The target was an Sm domain-containing protein from unclassified Candidatus Bathyarchaeota.

Target sequence: MLRLAAVAGRRFFEELGQLINKTVQVEDSEGKVLEGVLLGYDANSMSICLGDVKGEKGTKVHRVFVYGSTIARISASERPFNLEGLAERLERVFPNMVRLYADAGIIVVMDKIRVNESGIVEGSGPAADRVRDIYERFISETA

Starting antibody Fv, numbered sequentially along each chain: VH: QVQLVQSGAEVKKPGSSVKVSCKASGGTFNVDSIHWVRQAPGQGLEWIGRIFLIIDDTNYNQKFKGRATITADKSTSTAYMELSSLRSEDTAVYYCARVFQKWPYSTAYWGQGTLVTVSS VL: QIQLTQSPSSLSASVGDRVTITCSASSSDIRIYWYQQKPGKAPKAWIYYTNKLQSGVPSRFSGSGSGTDYTLTISSLQPEDFATYYCQQMYERPSTFGGGTKVEIK

Computed backbone of the complex, before any changes:
């Protein structure tokens, strides 16, 4: 029974795994909060590795390992990708040619060029190059 | 002048399957999404799933747990929804809806509905 | 999945009344679509992207909201407005509907 409970925790580790390479805040059992990039975790101990953690006096600590027994919570506050903002930029260049499918996380331009949060996923040629330029500018302005 | 015409009413026994068709005219079928929604007697609207033809994406409400299958035939501009392992709770009017999403505008055109009655 | 809770489930009102129906979401910062449905008929698209009226929808209708709370308001109810109104989100999978609000004449 107890070993089957680890199977029931599968969603927990899926969600935690999606935070790899994201900035997180880790509160320990004493209430101290660390902020850094989640680099990995050990599922057995629930210990984690953080990168680029802010240290005392404004220094950055390259790596911090936090023992799972001391962790009270892990938080992440990164925003979802602003697909509507990208669609607005694309509409200015491709009027009446932009379709936004929020539930699929995709924009279609000229009924053939597909763009998601990772960039162009289908399409080539001058129009697709222009879409890529708009995407890259959008990403740099909102990073 | 978008028009959606659905197949006629059906009476089915529990455990069987039903396949409802939705023929679209007007607009560009292969770039739109076709959604399927049902409404049990006296009840609200329940989303079943949808298909986007241009990106080959099909998505389902988890409630139907693999019982629903949405397909389309581009040559006839017809979408289909098949529901298997029918139960009495599946008695409803089944609607297809063609959703246009052309930023910043969005609208939907609905078929007339197909009554599916599941009884022994 | 995002749950949408409409309230009230039904209401009775007189011609000329101001009517407000609400759609509360279990997740914030989504977009809400509203549909009007009359008995025996398919739903009609009514409001899109929370606050934009479909073509042909009278200006007495308005949509508003942000965060988790969204409303459809009829400033002066007319006889043709007696119907059931549904909210929907297509922001996340699966798409979901509110339970509906039936508006009846008093």
């Amino acid at each position: 029974m107890l070993r089957l409970a680890a199977v029931a925790g599968r969603r927990f580790f899926e969600e935690l795994g999606q935070l790899i390479n994201k900035t997180v805040q880790v509160e320990d059992s004493e209430g101290k909060v660390l902020e850094g990039v989640l680099l990995g975790y050990d599922a057995n101990s629930m210990s984690i590795c953080l990168g680029d953690v802010k240290g005392e006096k404004g220094t950055k600590v390259h790596r911090v390992f936090v023992y799972g027994s001391t962790i009270a919570r892990i938080s992440a506050s990164e925003r979802p990708f602003n697909l509507e903002g990208l669609a607005e930029r694309l509409e200015r260049v491709f009027p009446n040619m932009v379709r936004l499918y929020a539930d699929a996380g995709i924009i279609v331009v000229m009924d053939k060029i597909r763009v998601n949060e990772s960039g162009i996923v289908e399409g080539s040629g001058p129009a697709a190059d222009r879409v890529r330029d708009i995407y890259e500018r959008f990403i740099s302005e909102t990073a | 002048q978008v028009q959606l015409v659905q197949s006629g009413a059906e009476v089915k026994k529990p455990g069987s399957s039903v396949k409802v068709s939705c023929k679209a005219s007007g607009g560009t079928f292969n770039v739109d999404s076709i959604h399927w929604v049902r409404q049990a007697p006296g009840q609200g609207l329940e989303w079943i799933g949808r298909i986007f033809l241009i990106i080959d994406d099909t998505n389902y409400n988890q409630k139907f747990k693999g019982r629903a299958t949405i397909t389309a035939d581009k040559s006839t501009s017809t979408a289909y929804m098949e529901l298997s392992s029918l139960r009495s709770e599946d008695t409803a009017v089944y609607y297809c809806a063609r959703v246009f999403q052309k930023w910043p505008y969005s609208t939907a055109y609905w078929g007339q509905g197909t009554l599916v009655t599941v009884s022994s | 999945q995002i749950q949408l809770t409409q309230s009230p489930s039904s209401l009775s009102a007189s011609v000329g009344d101001r009517v407000t129906i609400t759609c509360s979401a279990s997740s914030s910062d989504i977009r809400i679509y509203w549909y009007q449905q009359k008995p025996g008929k398919a739903p009609k698209a009514w409001i899109y992207y929370t606050n934009k009226l479909q073509s042909g929808v009278p200006s007495r209708f308005s949509g508003s909201g942000s965060g988790t709370d969204y409303t459809l308001t009829i400033s002066s109810l007319q006889p043709e407005d007696f119907a059931t109104y549904y909210c929907q989100q297509m922001y996340e999978r699966p798409s979901t509907f509110g339970g509906g609000t039936k508006v009846e004449i008093k």

All structures and binding outcomes described here were computed predictions, not measurements.

On a quick pass, heavy-chain D57T seemed to hurt predicted binding relative to the starting design, the first parent. Heavy-chain Asp57, in CDR-H2, had only grazed target Ala104, and the candidate could not be placed reliably on the target. So slight a contact did not explain the loss.

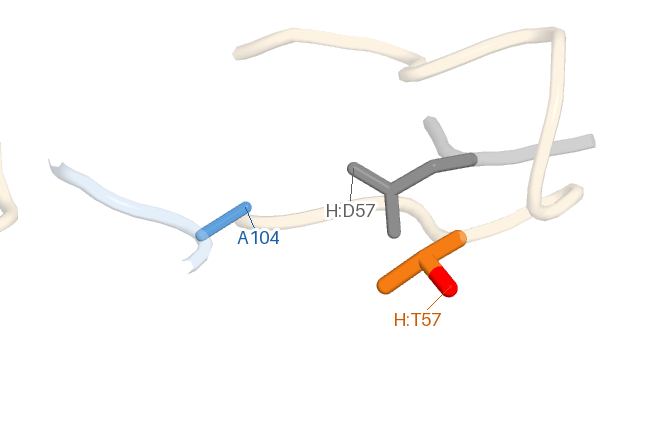
Heavy-chain D57T beside target Ala104, with the old side chain in gray, the new one in orange and the target in blue. The close-ups each come from a single predicted structure, whose polar contacts are dashed; the discussion ignores those that don't recur across predictions.

Compared with the parent, the binder carrying heavy-chain I55T and W103Y showed a large loss of predicted affinity. In CDR-H3, Trp103 had rested against target Glu84, Ala87, Glu91, Val98 and Leu100, with hydrogen bonds to Glu88 and the Val98 backbone. In CDR-H2, Ile55 had leaned on target Arg114. No dependable pose emerged. Both smaller side chains may have given up packing, but their effects could not be separated.

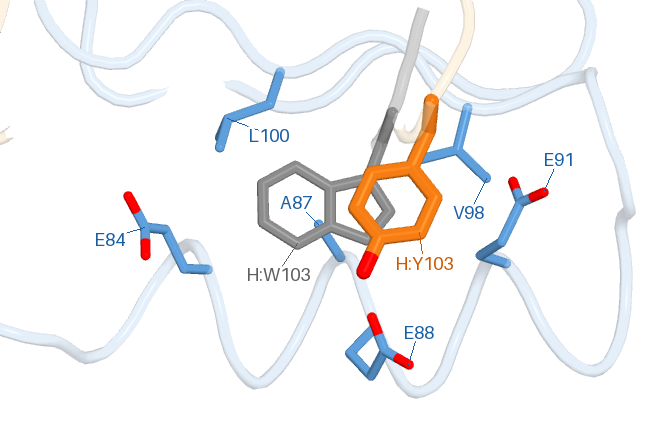
Heavy-chain W103Y overlaid on the parent's pose, among target Glu84, Ala87, Glu88, Glu91, Val98 and Leu100.

The candidate with heavy-chain I55Y, Q101F and W103R was assessed against the parent, and its predicted binding was judged far worse. Its placement was uncertain. Gln101 in CDR-H3 had only skimmed target Val98 through Tyr101, whereas heavy-chain Trp103 had bridged a helix and a strand. A flexible arginine would be a poor substitute for that broad ring, though the other mutations may have contributed.

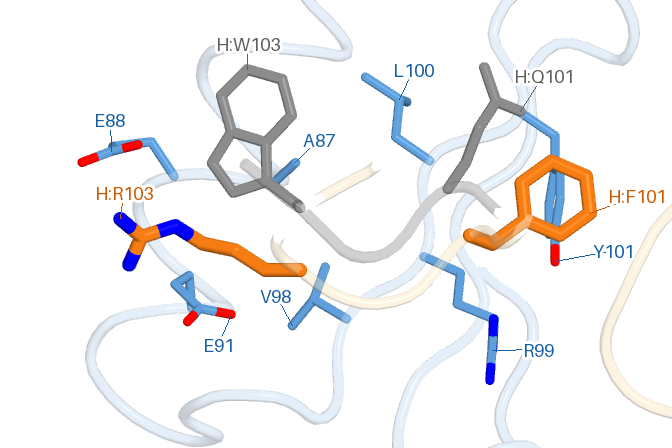
Heavy-chain W103R and Q101F overlaid on the parent's pose, near target Glu88, Glu91 and Val98 through Tyr101.

With heavy-chain W103L alone, the binder's predicted hold on the target loosened sharply, and no trustworthy pose remained. This isolated the importance of the tryptophan. Leucine is also hydrophobic, so the site probably needed the size and flatness of the indole ring as well.

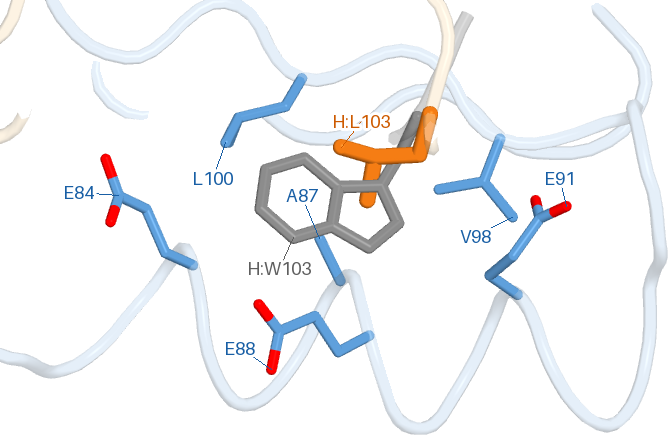
Heavy-chain W103L among target Glu84, Ala87, Glu88, Glu91, Val98 and Leu100.

In terms of predicted binding, heavy-chain I55F and Q101Y with light-chain M90Y was neither a gain nor a loss. Heavy-chain Phe55 kept the contact with target Arg114 and also reached Tyr101, Ile106 and Val108. The new heavy-chain tyrosine hydrogen-bonded to target Asp103 and, backbone to backbone, to Leu100. In CDR-L3, Tyr90 lay against target Asp103 but lacked the backbone bond that Met90 had made. The pose also shifted, and heavy-chain Val31 and Ile54 lost their packing against target Asp111. Gains and losses may have cancelled, and the parent was kept.

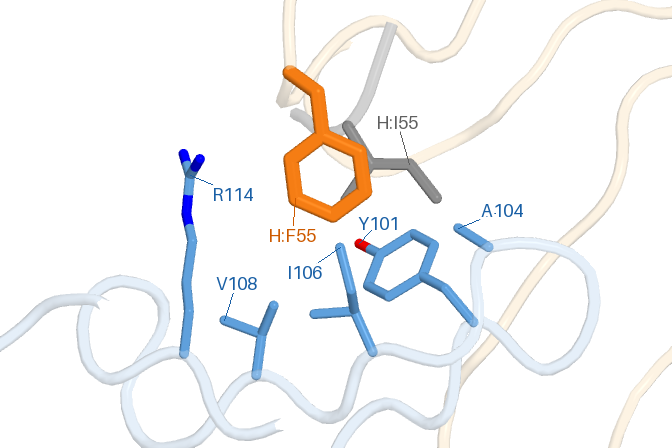
Heavy-chain I55F with target Tyr101, Ala104, Ile106, Val108 and Arg114.

A quick look at light-chain R31D suggested severe harm to predicted binding. Arg31 in CDR-L1 had formed a salt bridge with target Glu84. The candidate had no reliable pose, but reversing the charge plausibly turned attraction into repulsion.

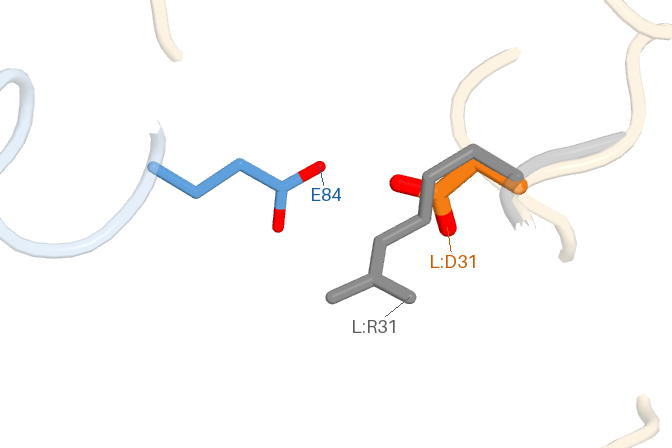
Light-chain R31D overlaid on the parent's pose, beside target Glu84.

Relative to the parent, the binder carrying light-chain R31Q and Y91R showed a steep drop in computed affinity. Neutral glutamine could not preserve the salt bridge to target Glu84, while Tyr91 in CDR-L3 had only brushed target Ala102 and Asp103. The missing charge was a likely cause, although the paired mutation and an unresolved pose left this open.

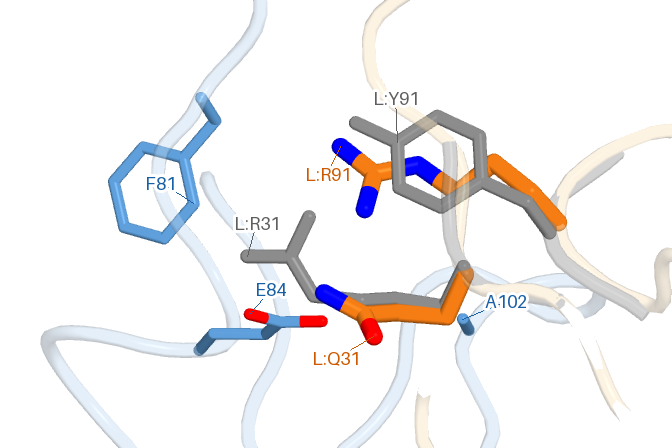
Light-chain Y91R and R31Q overlaid on the parent's pose, with target Phe81, Glu84 and Ala102.

The light-chain R93Q candidate was weighed against the parent, and its modelled binding was judged worse. Arg93 in CDR-L3 had lain against target Asp103 and hydrogen-bonded to its backbone. The new contacts could not be established, but a shorter, uncharged side chain probably suited this acidic spot less well.

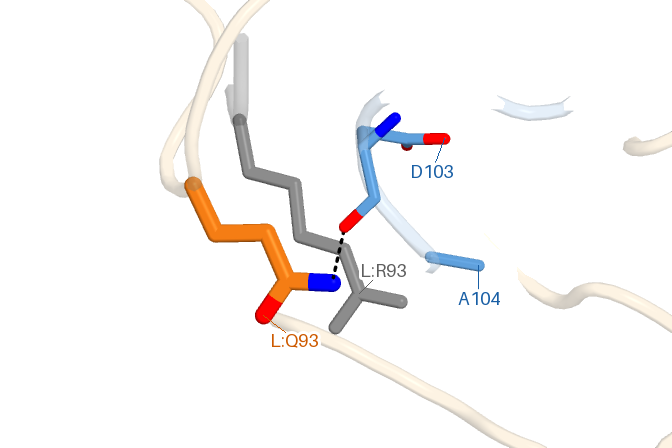
Light-chain R93Q beside target Asp103 and Ala104.

With heavy-chain V31K, R50Y and F52W, the predicted grip on the target became much looser. Val31 in CDR-H1 had touched target Arg99 and Asp111. In CDR-H2, Arg50 had formed a salt bridge with target Asp103, and Phe52 had sat against target Tyr101 and Ala104. With no clear pose, the lost bridge, a lysine near Arg99 and the bulkier ring all remained possible causes.

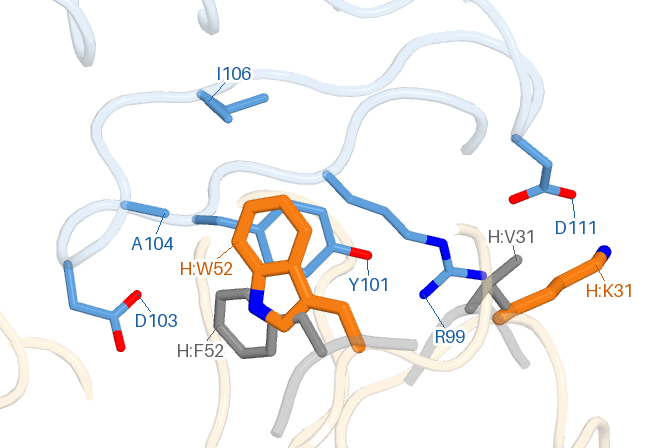
Heavy-chain F52W and V31K near target Arg99, Tyr101, Ala104 and Asp111.

For predicted binding, heavy-chain V31I, F52R and Q101L together were a long step backward. The candidate could not be positioned with confidence. Arginine may have fitted poorly where phenylalanine had met target Tyr101 and Ala104, but no mutation was tested alone.

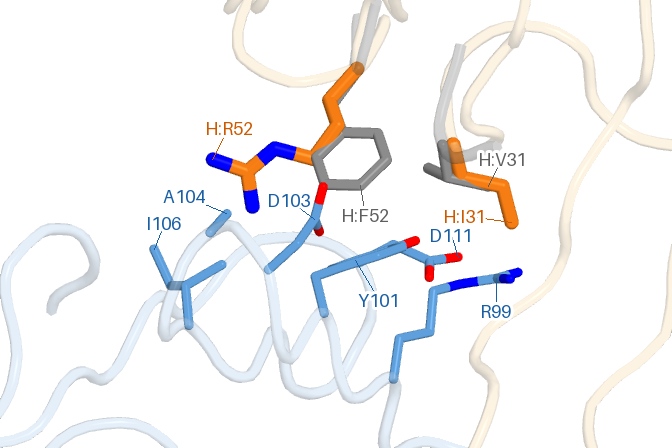
Heavy-chain F52R and V31I overlaid on the parent's pose, near target Arg99, Tyr101, Ala104 and Asp111.

At a glance, heavy-chain S33P, I54Q and F100V seemed to help predicted binding, and this candidate became the parent. Pro33 in CDR-H1 settled against target Tyr101, where serine had made no lasting contact; proline rings often pack well on aromatic faces. Gln54 in CDR-H2 exchanged packing on target Val108 and Asp111 for hydrogen bonds to the Asp111 backbone and, through its own backbone, to Arg114. Val100 in CDR-H3 grazed target Arg99, whereas phenylalanine had lacked a steady partner.

Elsewhere in the heavy chain, Gln101 gained a backbone bond to target Leu100, Phe52 left target Ala104, and Val31 and Trp103 lost hydrogen bonds to target Tyr101 and Glu88, respectively. The credit belonged to the mutations as a set.

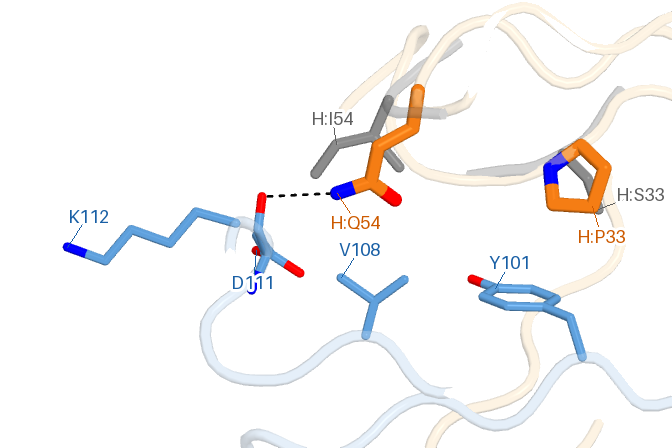
Heavy-chain I54Q and S33P with target Tyr101, Val108, Asp111 and Lys112.

Compared with this new parent, the binder carrying heavy-chain Q101Y and light-chain M90Y showed a large loss of expected affinity. Heavy-chain Gln101 had been bonded to the target Leu100 backbone and packed against Tyr101, while light-chain Met90 had only skimmed target Ala102 and Asp103. No reliable pose was found. Both tyrosines had been tolerated earlier alongside heavy-chain I55F, so room for them probably depended on the surrounding sequence.

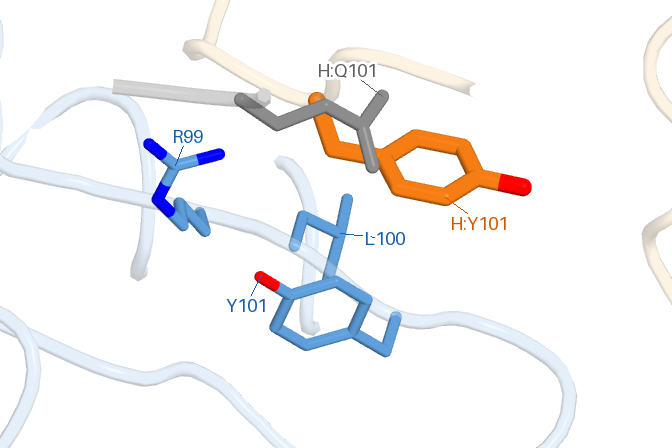
Heavy-chain Q101Y beside target Arg99, Leu100 and Tyr101.

The candidate with heavy-chain Q54I and light-chain Y91H was set against the parent, and its predicted binding was judged better. The restored Ile54 traded glutamine's hydrogen bonds for packing on target Val108. Light-chain His91 formed a backbone-to-backbone bond with target Asp103, which tyrosine had only brushed. Heavy-chain Val31 regained its bond to target Tyr101, while heavy-chain Lys102 and Trp103 lost packing on target Asn96 and Val98, respectively. Either mutation could have driven the gain, and both were carried forward.

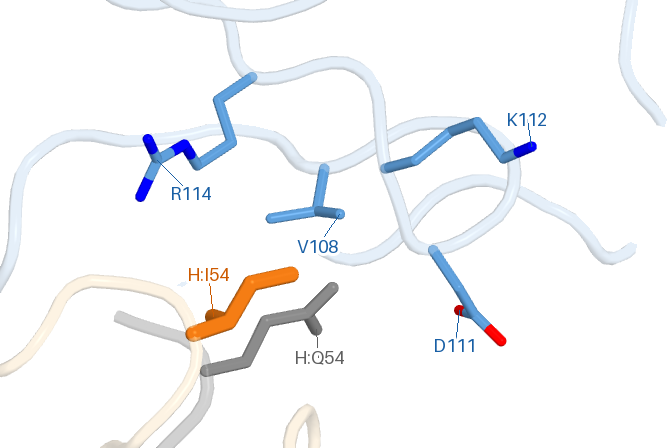
Heavy-chain Q54I with target Val108, Asp111, Lys112 and Arg114.

With heavy-chain F52L, the modelled hold on the target tightened, giving a new parent. Leucine lay against target Tyr101 as phenylalanine had, and the differences arose elsewhere. Heavy-chain Ile54, Lys102 and Trp103 gained packing on target Tyr101, Asn96 and Val98, respectively. Heavy-chain Val31 left target Asp111, and heavy-chain Gln101 and light-chain Met90 lost backbone bonds. The smaller side chain may have let the loops settle more favorably.

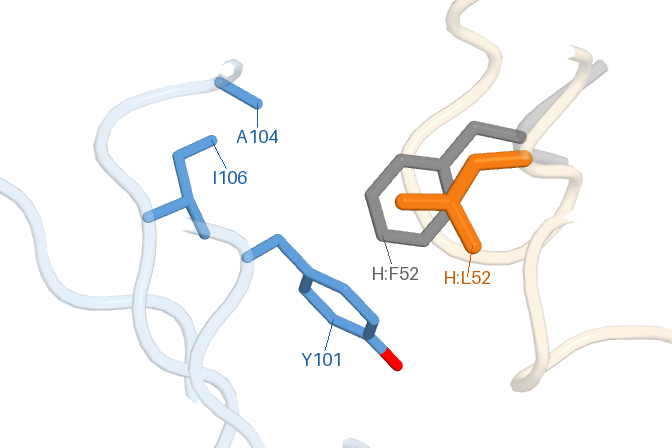
Heavy-chain F52L with target Tyr101, Ala104 and Ile106.

In terms of computed binding, heavy-chain I55L with light-chain R93K stood level with the parent, which was retained. Leu55 kept isoleucine's contacts with target Ile106 and Arg114 and added Tyr101. Lys93 stayed against target Asp103 but lost the hydrogen bond to its backbone, while heavy-chain Trp103 regained one to target Glu88. Preserving hydrophobicity at one site and charge at the other may explain the tolerance.

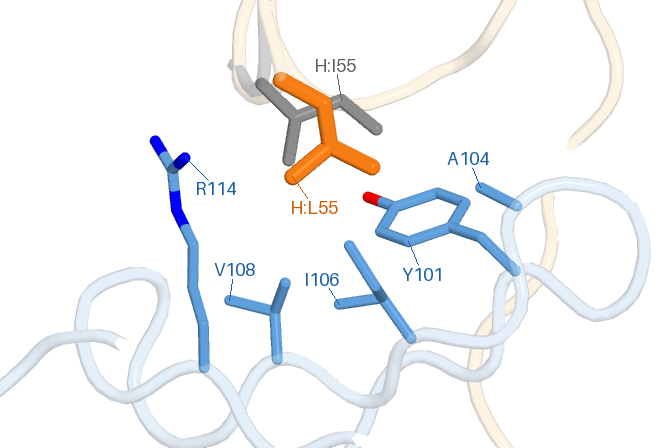
Heavy-chain I55L, with the parent overlaid on the new pose, near target Tyr101, Ile106 and Arg114.

On a quick pass, heavy-chain R50L with W103L seemed to hurt predicted binding, and neither was kept. Leu50 scarcely reached target Asp103, so the salt bridge was gone. Leu103 retained packing on target Ala87, Glu88 and Glu91 and the backbone bond to Val98, but no longer packed against Glu84, Val98 or Leu100. New salt bridges from light-chain Arg31 to target Glu88 and light-chain Arg93 to target Asp103 apparently did not compensate.

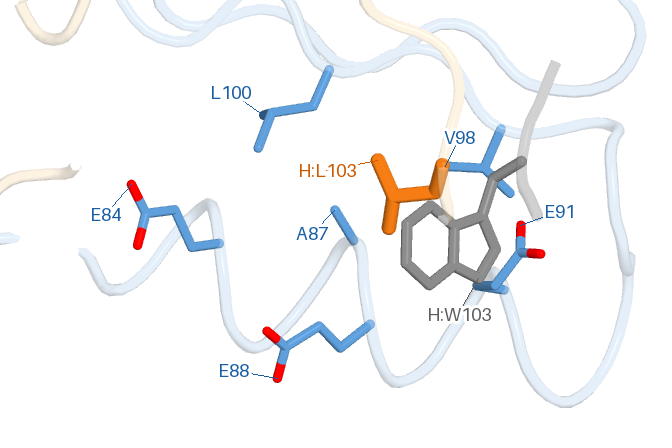
Heavy-chain W103L near target Glu84, Ala87, Glu88, Glu91, Val98 and Leu100.

The best design overall carried heavy-chain S33P, F52L and F100V with light-chain Y91H. It was predicted to bind far better than the start, with a confidently modelled interface.

Final sequence: VH: QVQLVQSGAEVKKPGSSVKVSCKASGGTFNVDPIHWVRQAPGQGLEWIGRILLIIDDTNYNQKFKGRATITADKSTSTAYMELSSLRSEDTAVYYCARVVQKWPYSTAYWGQGTLVTVSS VL: QIQLTQSPSSLSASVGDRVTITCSASSSDIRIYWYQQKPGKAPKAWIYYTNKLQSGVPSRFSGSGSGTDYTLTISSLQPEDFATYYCQQMHERPSTFGGGTKVEIK

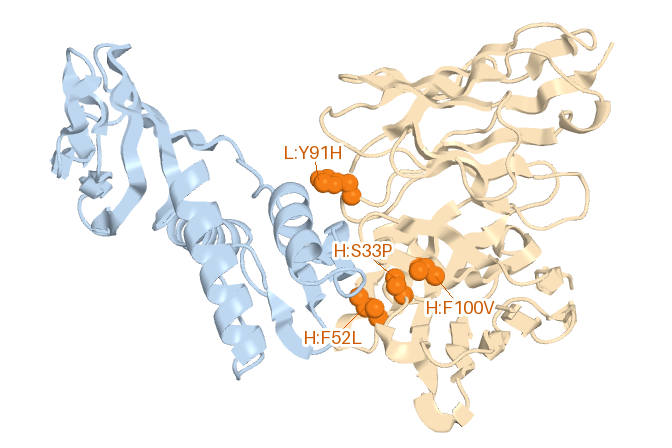
The final complex, with the target in pale blue, the binder in pale orange and side chains that differ from the start as orange spheres.

Against this target, the predictions favored tryptophan at heavy-chain 103, spanning the target helix from Glu84 to Glu91 and the strand at Val98 and Leu100. Every candidate that replaced it fared worse. They also favored positive charges facing the target's acids: light-chain Arg31 at Glu84, and heavy-chain Arg50 and light-chain Arg93, or perhaps lysine at 93, at Asp103. Heavy-chain Asp32 paired with target Arg99 but was never varied.

Around target Tyr101 and Ile106, the preferred side chains were compact and nonpolar: leucine at heavy-chain 52, with Pro33, Ile54 and Ile55 nearby. Support for heavy-chain Pro33, Ile54 and Val100 and light-chain His91 came only from combined mutations. The changes to avoid were shrinking the tryptophan, neutralizing or reversing those arginines and, less certainly, putting a larger or charged residue at heavy-chain 52.